# A minibinder against an archaeal PUA domain

## The starting design and its site

The starting design was a helical minibinder of 87 residues, set against the strands and loops of a PUA domain-containing protein from Candidatus Bathyarchaeota. All structures here, and all judgments of whether a swap raised, lowered or preserved binding, were computed rather than measured.

Target sequence: MIMKDLQKIRAVADYQFGKNTGTKMFPDTVRIVFSKNTGKIRHIFLEDQLLATMRPTTGLFVLTIAGAQRLTHEVIPLRLWVKLVDYAEPFVAKGRSAFAKHVIDADENIRPKDEVVILDSENNVLAVGKALLSGTEMKAFTRGIAVRVRRGVTEKS

Starting binder sequence: GEPFWRKLLTESEIRRARKIVERVLAPYGPQLRKAIRENPDLDDGKAIAKFIDENEDLFVPYIEEVEEIGIFDDDELIDNIVEILRE

A model of the two together, with the target as the first chain:
Amino acid sequence: MIMKDLQKIRAVADYQFGKNTGTKMFPDTVRIVFSKNTGKIRHIFLEDQLLATMRPTTGLFVLTIAGAQRLTHEVIPLRLWVKLVDYAEPFVAKGRSAFAKHVIDADENIRPKDEVVILDSENNVLAVGKALLSGTEMKAFTRGIAVRVRRGVTEKS
Amino acid sequence: GEPFWRKLLTESEIRRARKIVERVLAPYGPQLRKAIRENPDLDDGKAIAKFIDENEDLFVPYIEEVEEIGIFDDDELIDNIVEILRE
């Protein structure tokens, strides 16, 4: 791993997840895996856990559950979070998408297509996925999907 | 050995990935084979990556579908295309 690549992933994390996220999320002990076909950054591992994958189309990250857990534990203030009513939590933890009617709170800075972390009331990660609504919309809407869940915390690989 | 992404994906995600590969090959298989032939100095994956880069508009929707899986990225898409084209 060379310094310019670490600086790049940290800068993208700062842009995507908030100021000072990069150094907290990606310590200098991360392992960066590059595309064998294009040479661009693809996977970021810490202690053999995959934390994030860099999207080829946007250069922004998608998170694994492990990556979201690290983000939630290490970064203050946390950005791009969504909280659900307690009875919806088990379904979302199993990988079902989160409906707007079940959102009790969300970071108002969320934009459609953002990578978001769905949390329980104790800030434990339930799921990761893509926002389909803004943070303001998902708090206000009573119909439709707020977050297209990609992976829930209790899903098996 | 088995690629790392295979251990991290669900069976549903693996099936989704295979369908994306098939949908790329249906309209573009001949052109992708041609790209390999015309770039004998490149690995097959690199030749395909070059063709995709030169024709971004045609492939962006498929790359975006792959990104919805998360762990399965454009390298995995290309690797699977190469495997099928060698058959």
């Amino acid at each position: 791993m060379i310094m310019k690549d670490l600086q790049k992933i940290r800068a993208v994390a700062d842009y995507q997840f908030g100021k000072n996220t990069g150094t907290k999320m990606f310590p200098d002990t991360v392992r960066i895996v590059f595309s064998k076909n294009t040479g661009k950054i693809r996977h970021i591992f810490l202690e053999d856990q995959l934390l994030a994958t860099m999207r080829p189309t946007t250069g922004l990250f998608v998170l694994t559950i492990a990556g979201a857990q690290r983000l939630t534990h290490e970064v203050i203030p946390l950005r791009l979070w969504v909280k659900l009513v307690d009875y919806a939590e088990p379904f979302v933890a199993k990988g079902r998408s989160a409906f707007a009617k079940h959102v009790i709170d969300a970071d108002e800075n969320i934009r459609p297509k953002d990578e978001v972390v769905i949390l329980d009331s104790e800030n434990n990660v339930l799921a990761v996925g893509k926002a389909l609504l803004s943070g303001t919309e998902m708090k206000a809407f009573t119909r439709g999907i707020a977050v297209r869940v990609r992976r829930g915390v209790t899903e098996k690989s | 050995g088995e690629p790392f992404w295979r251990k991290l994906l669900t069976e549903s995600e693996i099936r989704r990935a295979r369908k994306i590969v098939e949908r790329v090959l249906a309209p573009y298989g001949p052109q992708l084979r041609k790209a390999i032939r015309e770039n004998p100095d490149l690995d097959d994956g690199k030749a395909i990556a070059k063709f995709i880069d030169e024709n971004e508009d045609l492939f962006v929707p498929y790359i975006e579908e792959v990104e919805e899986i998360g762990i399965f990225d454009d390298d995995e898409l290309i690797d699977n295309i190469v495997e099928i084209l060698r058959e």

From binder helix 6, Asp74 formed a salt bridge with target Arg42, while Asp75, Ile78 and Asp79 met the target loop of Ser35, Lys36 and Asn37. Lys46 and Ala49 of binder helix 4 reached the same loop. Helix 5 laid Ile63 and Glu67 against target Pro56 and Thr57, and paired Glu68 with target Lys130.

The binder's Phe4 and Leu8 in helix 1, with its loop residues Ile71 and Asp73, covered the target strands around His43, Phe45 and Leu50. Glu13 in helix 2 paired with target Arg151. Each step made one swap in the parent, meaning the best design up to that point.

## Helices 5 and 6 and the loop between them

In the computational screen, swapping binder phenylalanine 72 to alanine was predicted to strengthen binding greatly. Neither residue made steady contact with the target from this loop position. Elsewhere, binder Trp5 replaced Phe4 against target His43, and contacts formed with target Ser157 and Asn37, while hydrogen bonds to target Arg151 and Lys36 disappeared. Removing the bulky ring may have let the binder settle differently. The alanine variant became the parent.

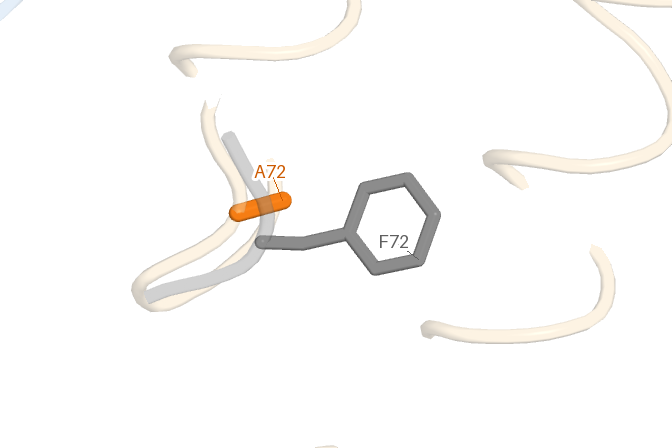
Phenylalanine 72 to alanine, with the old side chain gray and the new one orange; target residues, blue in close-ups, are too distant to appear here. Dashes in these pictures mark polar contacts in a single prediction; the discussion ignores those that don't recur across predictions.

Should binder aspartate 74 be changed to glutamate, the models indicated, recognition of the target would deteriorate sharply. The aspartate had paired with target Arg42 and rested on Pro56, whereas glutamate only grazed target Thr38 and Pro56. Binder Asp73 and Asp75 took up salt bridges with that arginine, but helix 5 lost its contacts with the proline. Since the charge was unchanged, the extra methylene probably misplaced the carboxylate. The parent stood.

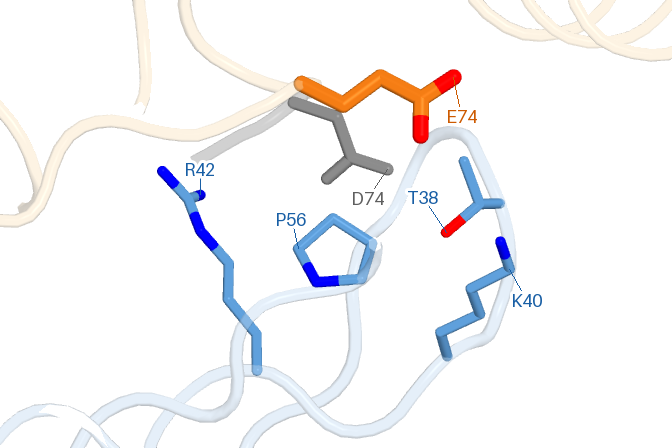
Aspartate 74 to glutamate, with target Thr38, Lys40, Arg42 and Pro56.

With the swap of binder aspartate 75 to proline present, the hold on the target was expected to loosen greatly. The aspartate had hydrogen-bonded to target Ser35, Asn37 and the backbone of Lys36. The variant could not be placed reliably, so its contacts were unknown. Proline's side chain cannot make those bonds and restricts the backbone, either of which could have mattered. Aspartate was kept.

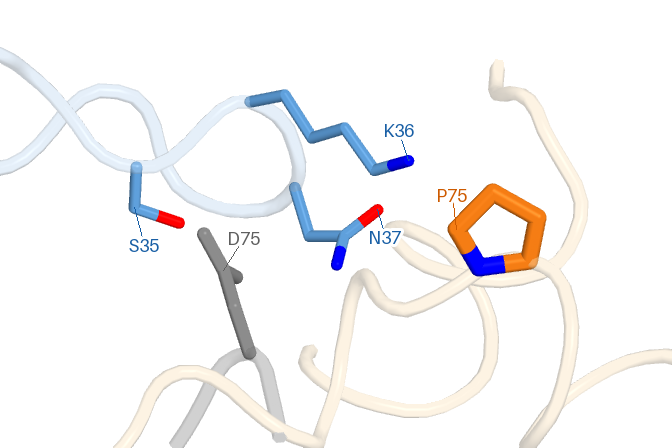
Aspartate 75 to proline, overlaid on the parent's pose, with target Ser35, Lys36 and Asn37.

Changing binder glutamate 67 to aspartate was computed to disfavor complex formation strongly. Glutamate had lain along target Arg55, Pro56 and Thr57, hydrogen-bonding to both the side chain and backbone of the threonine. Aspartate kept the side-chain bond but lost the backbone bond and the packing against that residue, suggesting that the longer reach mattered. The swap was dropped.

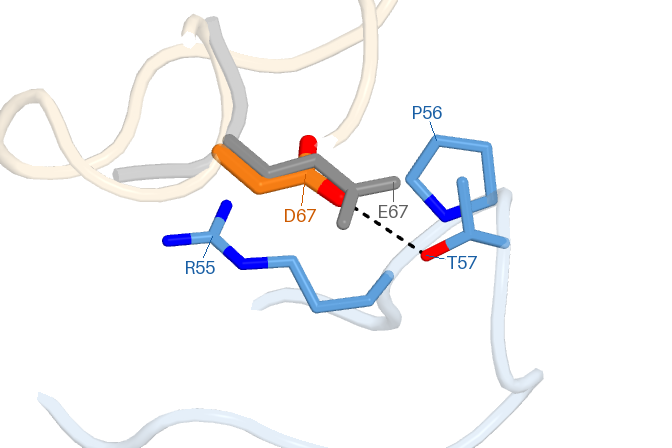
Glutamate 67 to aspartate, with target Arg55, Pro56 and Thr57.

Against the parent, binder isoleucine 71 to tryptophan was predicted to roughly tie on binding. Isoleucine had touched target Leu50. The indole kept that contact and spread onto target Thr53, Leu63, Thr64 and Arg151, with a hydrogen bond to the backbone of target Leu63. The contacts did not explain why this wider footprint brought no gain, and isoleucine stayed.

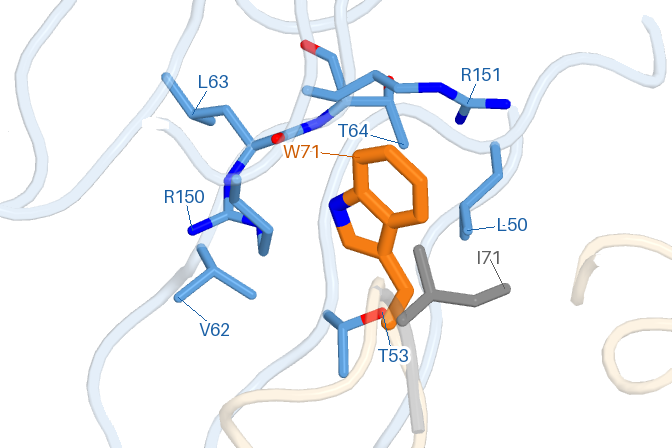
Isoleucine 71 to tryptophan, with target Leu50, Thr53, Val62, Leu63, Thr64, Arg150 and Arg151.

When binder isoleucine 63 to leucine was introduced, the models showed tighter binding. Isoleucine had rested on target Pro56 and Thr57, while leucine met only the threonine. Binder Lys46 regained its hydrogen bond to the backbone of target Lys36, and binder Thr10 left target Ser157. Leucine generally suits a helix better than beta-branched isoleucine does, which may have helped helix 5. This swap was carried forward.

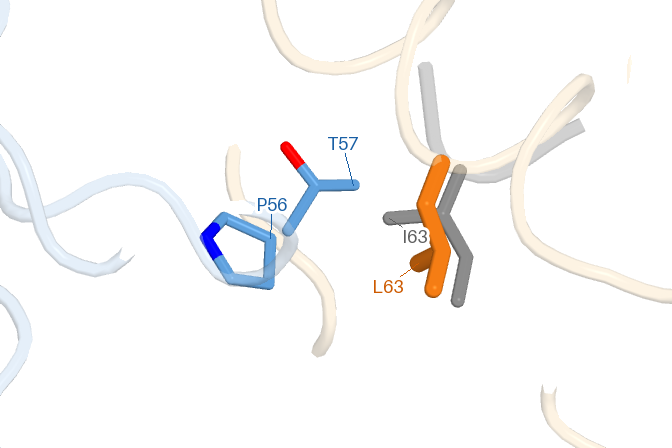
Isoleucine 63 to leucine, with target Pro56 and Thr57.

## The target's aromatic patch and basic side chains

In the screen, binder phenylalanine 4 to leucine was predicted to strengthen binding. The parent's phenylalanine touched target Phe45 alone, whereas leucine lay against both His43 and Phe45. The bond from binder Lys46 to target Lys36 disappeared again. A smaller, more flexible hydrophobic side chain perhaps fitted the two target rings better. This variant became the parent.

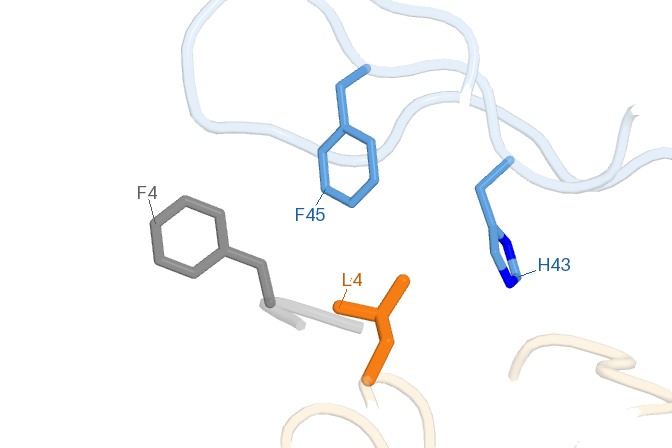
Phenylalanine 4 to leucine, with the old binder overlaid on the new pose beside target His43 and Phe45.

Should binder aspartate 79 be swapped to tyrosine, recognition was expected to deteriorate severely. The aspartate had made a salt bridge with target Lys36 and a hydrogen bond with Asn37, while tyrosine found no lasting partner. Packing against target Phe45 and His43 also thinned elsewhere. A large neutral ring was presumably a poor substitute for a carboxylate beside this polar, basic loop. The parent was retained.

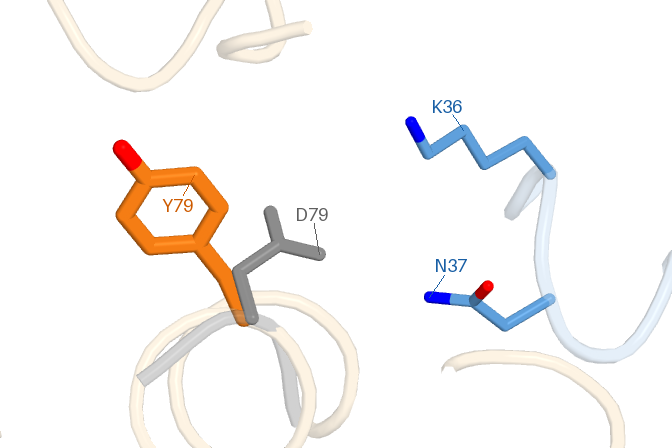
Aspartate 79 to tyrosine, with target Lys36 and Asn37.

With binder glutamate 13 changed to alanine, the modelled hold on the target loosened greatly. The salt bridge to target Arg151 vanished with nothing in its place, and binder Leu4 came away from target Phe45. That charge pair probably helped to anchor the binder's first two helices. Glutamate stayed.

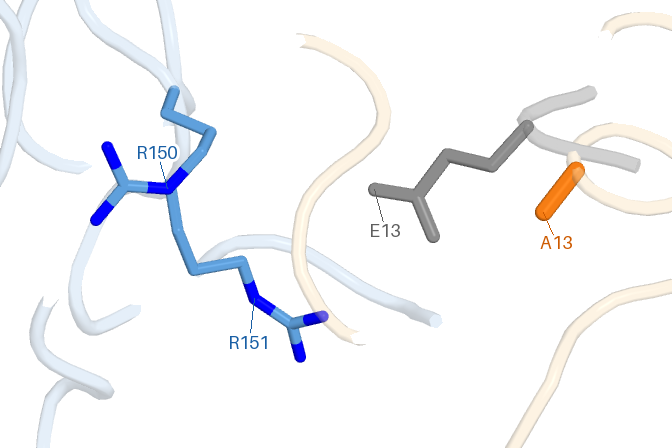
Glutamate 13 to alanine, with target Arg150 and Arg151.

Swapping binder glutamate 68 to tryptophan was predicted to disfavor complex formation heavily. Glutamate had lain against target Lys130 and paired with its charge. The tryptophan variant's placement was too uncertain to read contacts from, though lost charge and added bulk were both plausible causes. The swap was not kept.

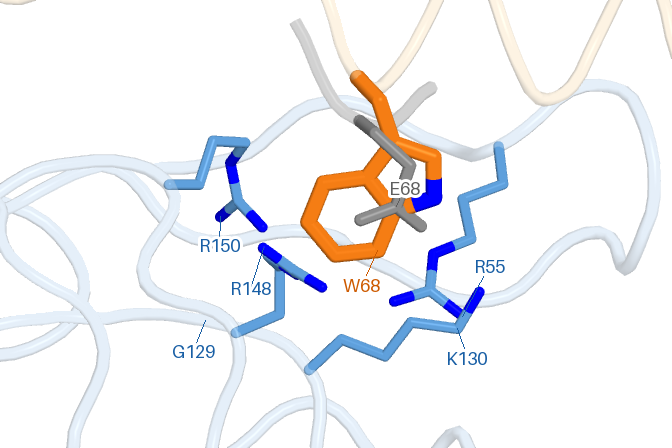
Glutamate 68 to tryptophan, with target Arg55, Gly129, Lys130, Arg148 and Arg150.

## The target's Asn37 loop and positions off the interface

Against the parent, binder alanine 49 to glutamate lost on computed binding by a wide margin. Alanine's methyl group had sat against target Asn37, and no trustworthy arrangement emerged for the variant. There may have been too little room for a long, charged side chain, even on a target that paired with acids elsewhere. Alanine remained.

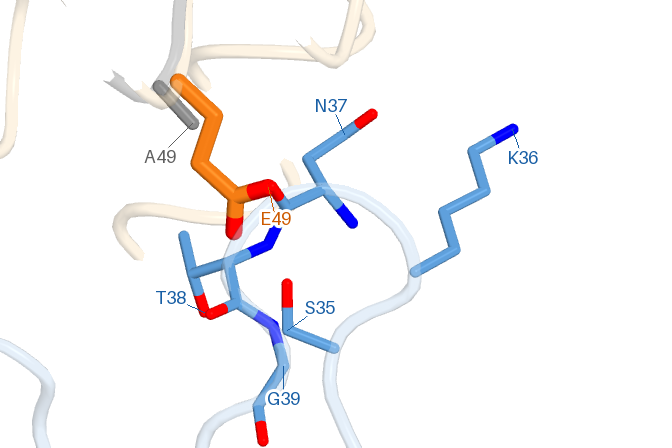
Alanine 49 to glutamate, overlaid on the parent's pose, with the target loop from Ser35 to Gly39.

Once binder glutamate 76 to alanine was introduced, the prediction was tighter binding. Neither residue engaged the target consistently, so the contacts offered no explanation. Alanine might have steadied helix 6 through its helical preference, or by easing repulsion among the neighboring acids. The swap passed into the parent.

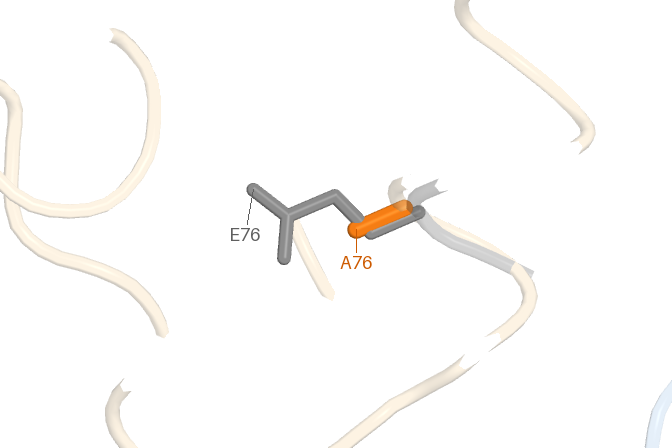
Glutamate 76 to alanine, with no target residue near enough to draw.

In the screen, binder alanine 17 to valine was predicted to leave binding about unchanged. This helix 2 position had no persistent target contact with either side chain. Elsewhere, a hydrogen bond to the backbone of target Asn37 appeared and contacts with target Thr38, Thr53 and Arg151 dropped away, with no evident net effect. The parent kept alanine.

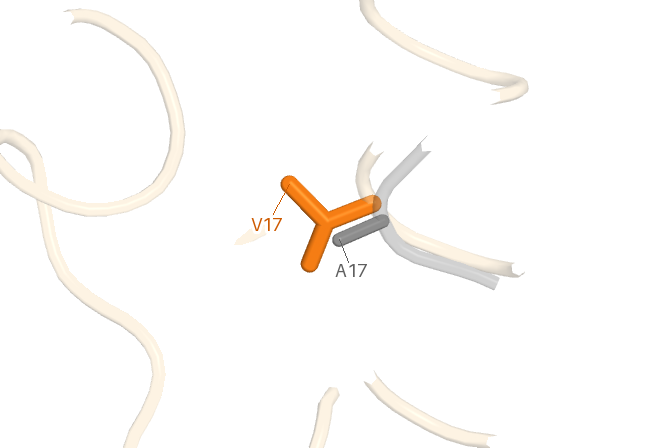
Alanine 17 to valine, with no target residue within drawing range.

## Around target Arg42, Asn37 and Lys130

Should binder aspartate 74 be changed to glutamine, recognition was predicted to deteriorate greatly. Glutamine still rested on target Pro56 but gave up the salt bridge to Arg42, and binder Ala49 lost touch with target Thr38. Being both longer and neutral, it apparently could not replace the charge pair. The swap was set aside.

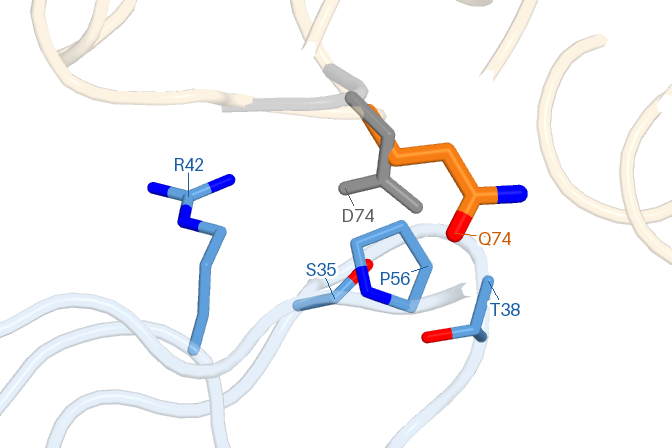
Aspartate 74 to glutamine, with target Ser35, Thr38, Arg42 and Pro56.

With binder aspartate 74 swapped to asparagine, the hold on the target was expected to loosen sharply. Asparagine, nearly the same size, stayed against target Pro56 but offered Arg42 a hydrogen bond in place of the salt bridge. Together with the glutamate and glutamine steps, this suggested that the position needed both a negative charge and a short side chain. Aspartate was retained.

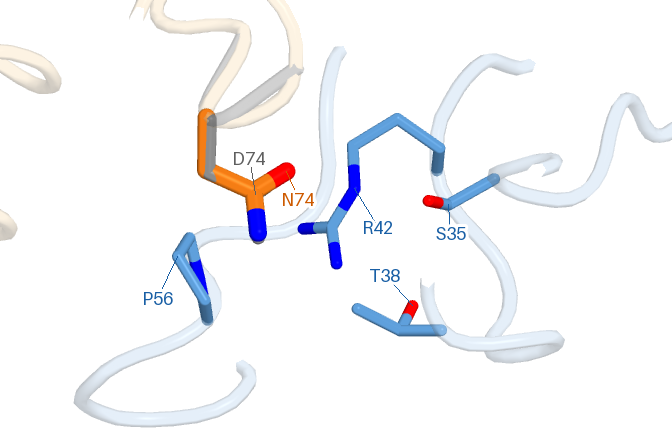
Aspartate 74 to asparagine, with target Ser35, Thr38, Arg42 and Pro56.

Changing binder glycine 45 to histidine was computed to disfavor complex formation. Both residues merely brushed target Asn37. Elsewhere, contacts formed with target Lys36, Leu50 and Arg55, while others with target Asn37, Thr38 and Phe45 were lost. The added side chain may have shifted helix 4, but these exchanges gave no clear cause. Glycine stayed.

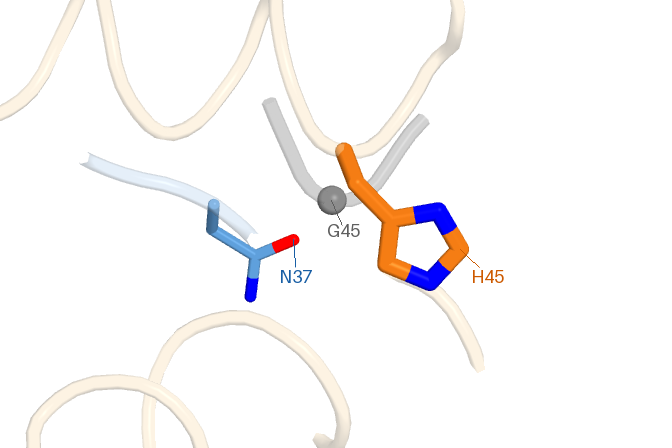
Glycine 45 to histidine, with target Asn37.

Against the parent, binder glutamate 68 to aspartate came out about level in predicted binding. Glutamate had formed salt bridges with target Arg55 and Lys130, while aspartate paired with target Lys130 and Arg148. With several basic partners nearby, this position seemed to accept an acid of either length. The parent was left as it was.

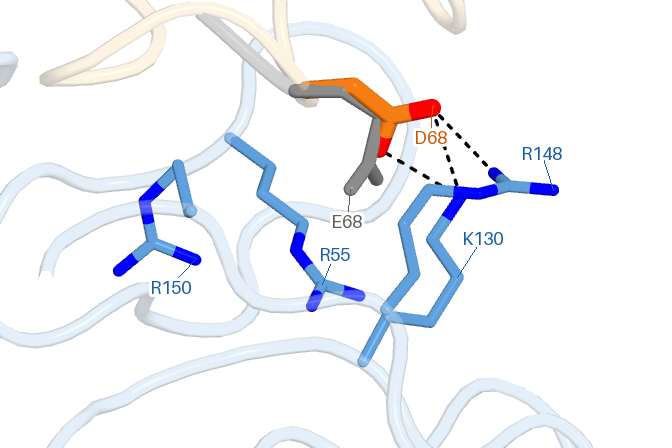
Glutamate 68 to aspartate, with target Arg55, Lys130, Arg148 and Arg150.

## The interface as a whole

The best design carried four swaps: phenylalanine 72 to alanine, isoleucine 63 to leucine, phenylalanine 4 to leucine and glutamate 76 to alanine. It ranked far above the start in predicted binding, and its interface was modelled with confidence. In that model, binder Ala72 rested against target Val62, and the backbone of the same binder loop hydrogen-bonded to target Thr53 and Arg150.

Final binder sequence: GEPLWRKLLTESEIRRARKIVERVLAPYGPQLRKAIRENPDLDDGKAIAKFIDENEDLFVPYLEEVEEIGIADDDALIDNIVEILRE

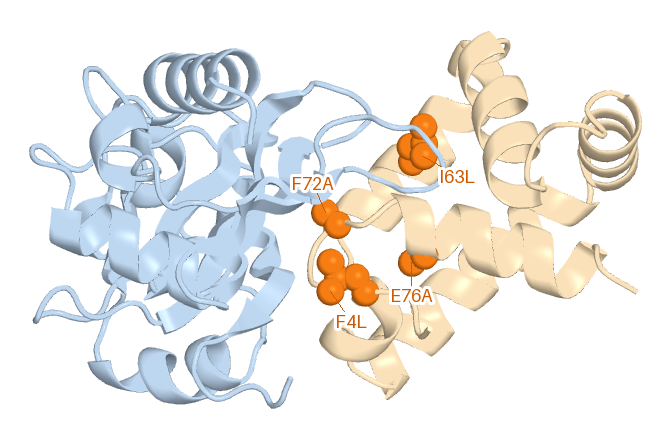
The whole final complex, with the target pale blue, the binder pale orange and the side chains that differ from the start as orange spheres.

The predictions favored a binder that met this basic, polar surface with well-placed acids. Binder position 74 called for aspartate against target Arg42, and position 67 for glutamate's reach to target Thr57, while position 68 took either acid beside target Lys130. The models also favored keeping binder Glu13 opposite target Arg151, and binder Asp75 and Asp79 on the target loop from Ser35 to Asn37.

Around those acids, the predictions favored modest side chains on the binder: leucine at 4 and 63, alanine at 49, 72 and 76, and glycine at 45. Extra bulk at 17 or 71 brought no predicted gain. The changes to avoid, by these models, were removing an acid that engaged the target, altering its length at 67 or 74, and placing larger residues where helix 4 faced target Asn37.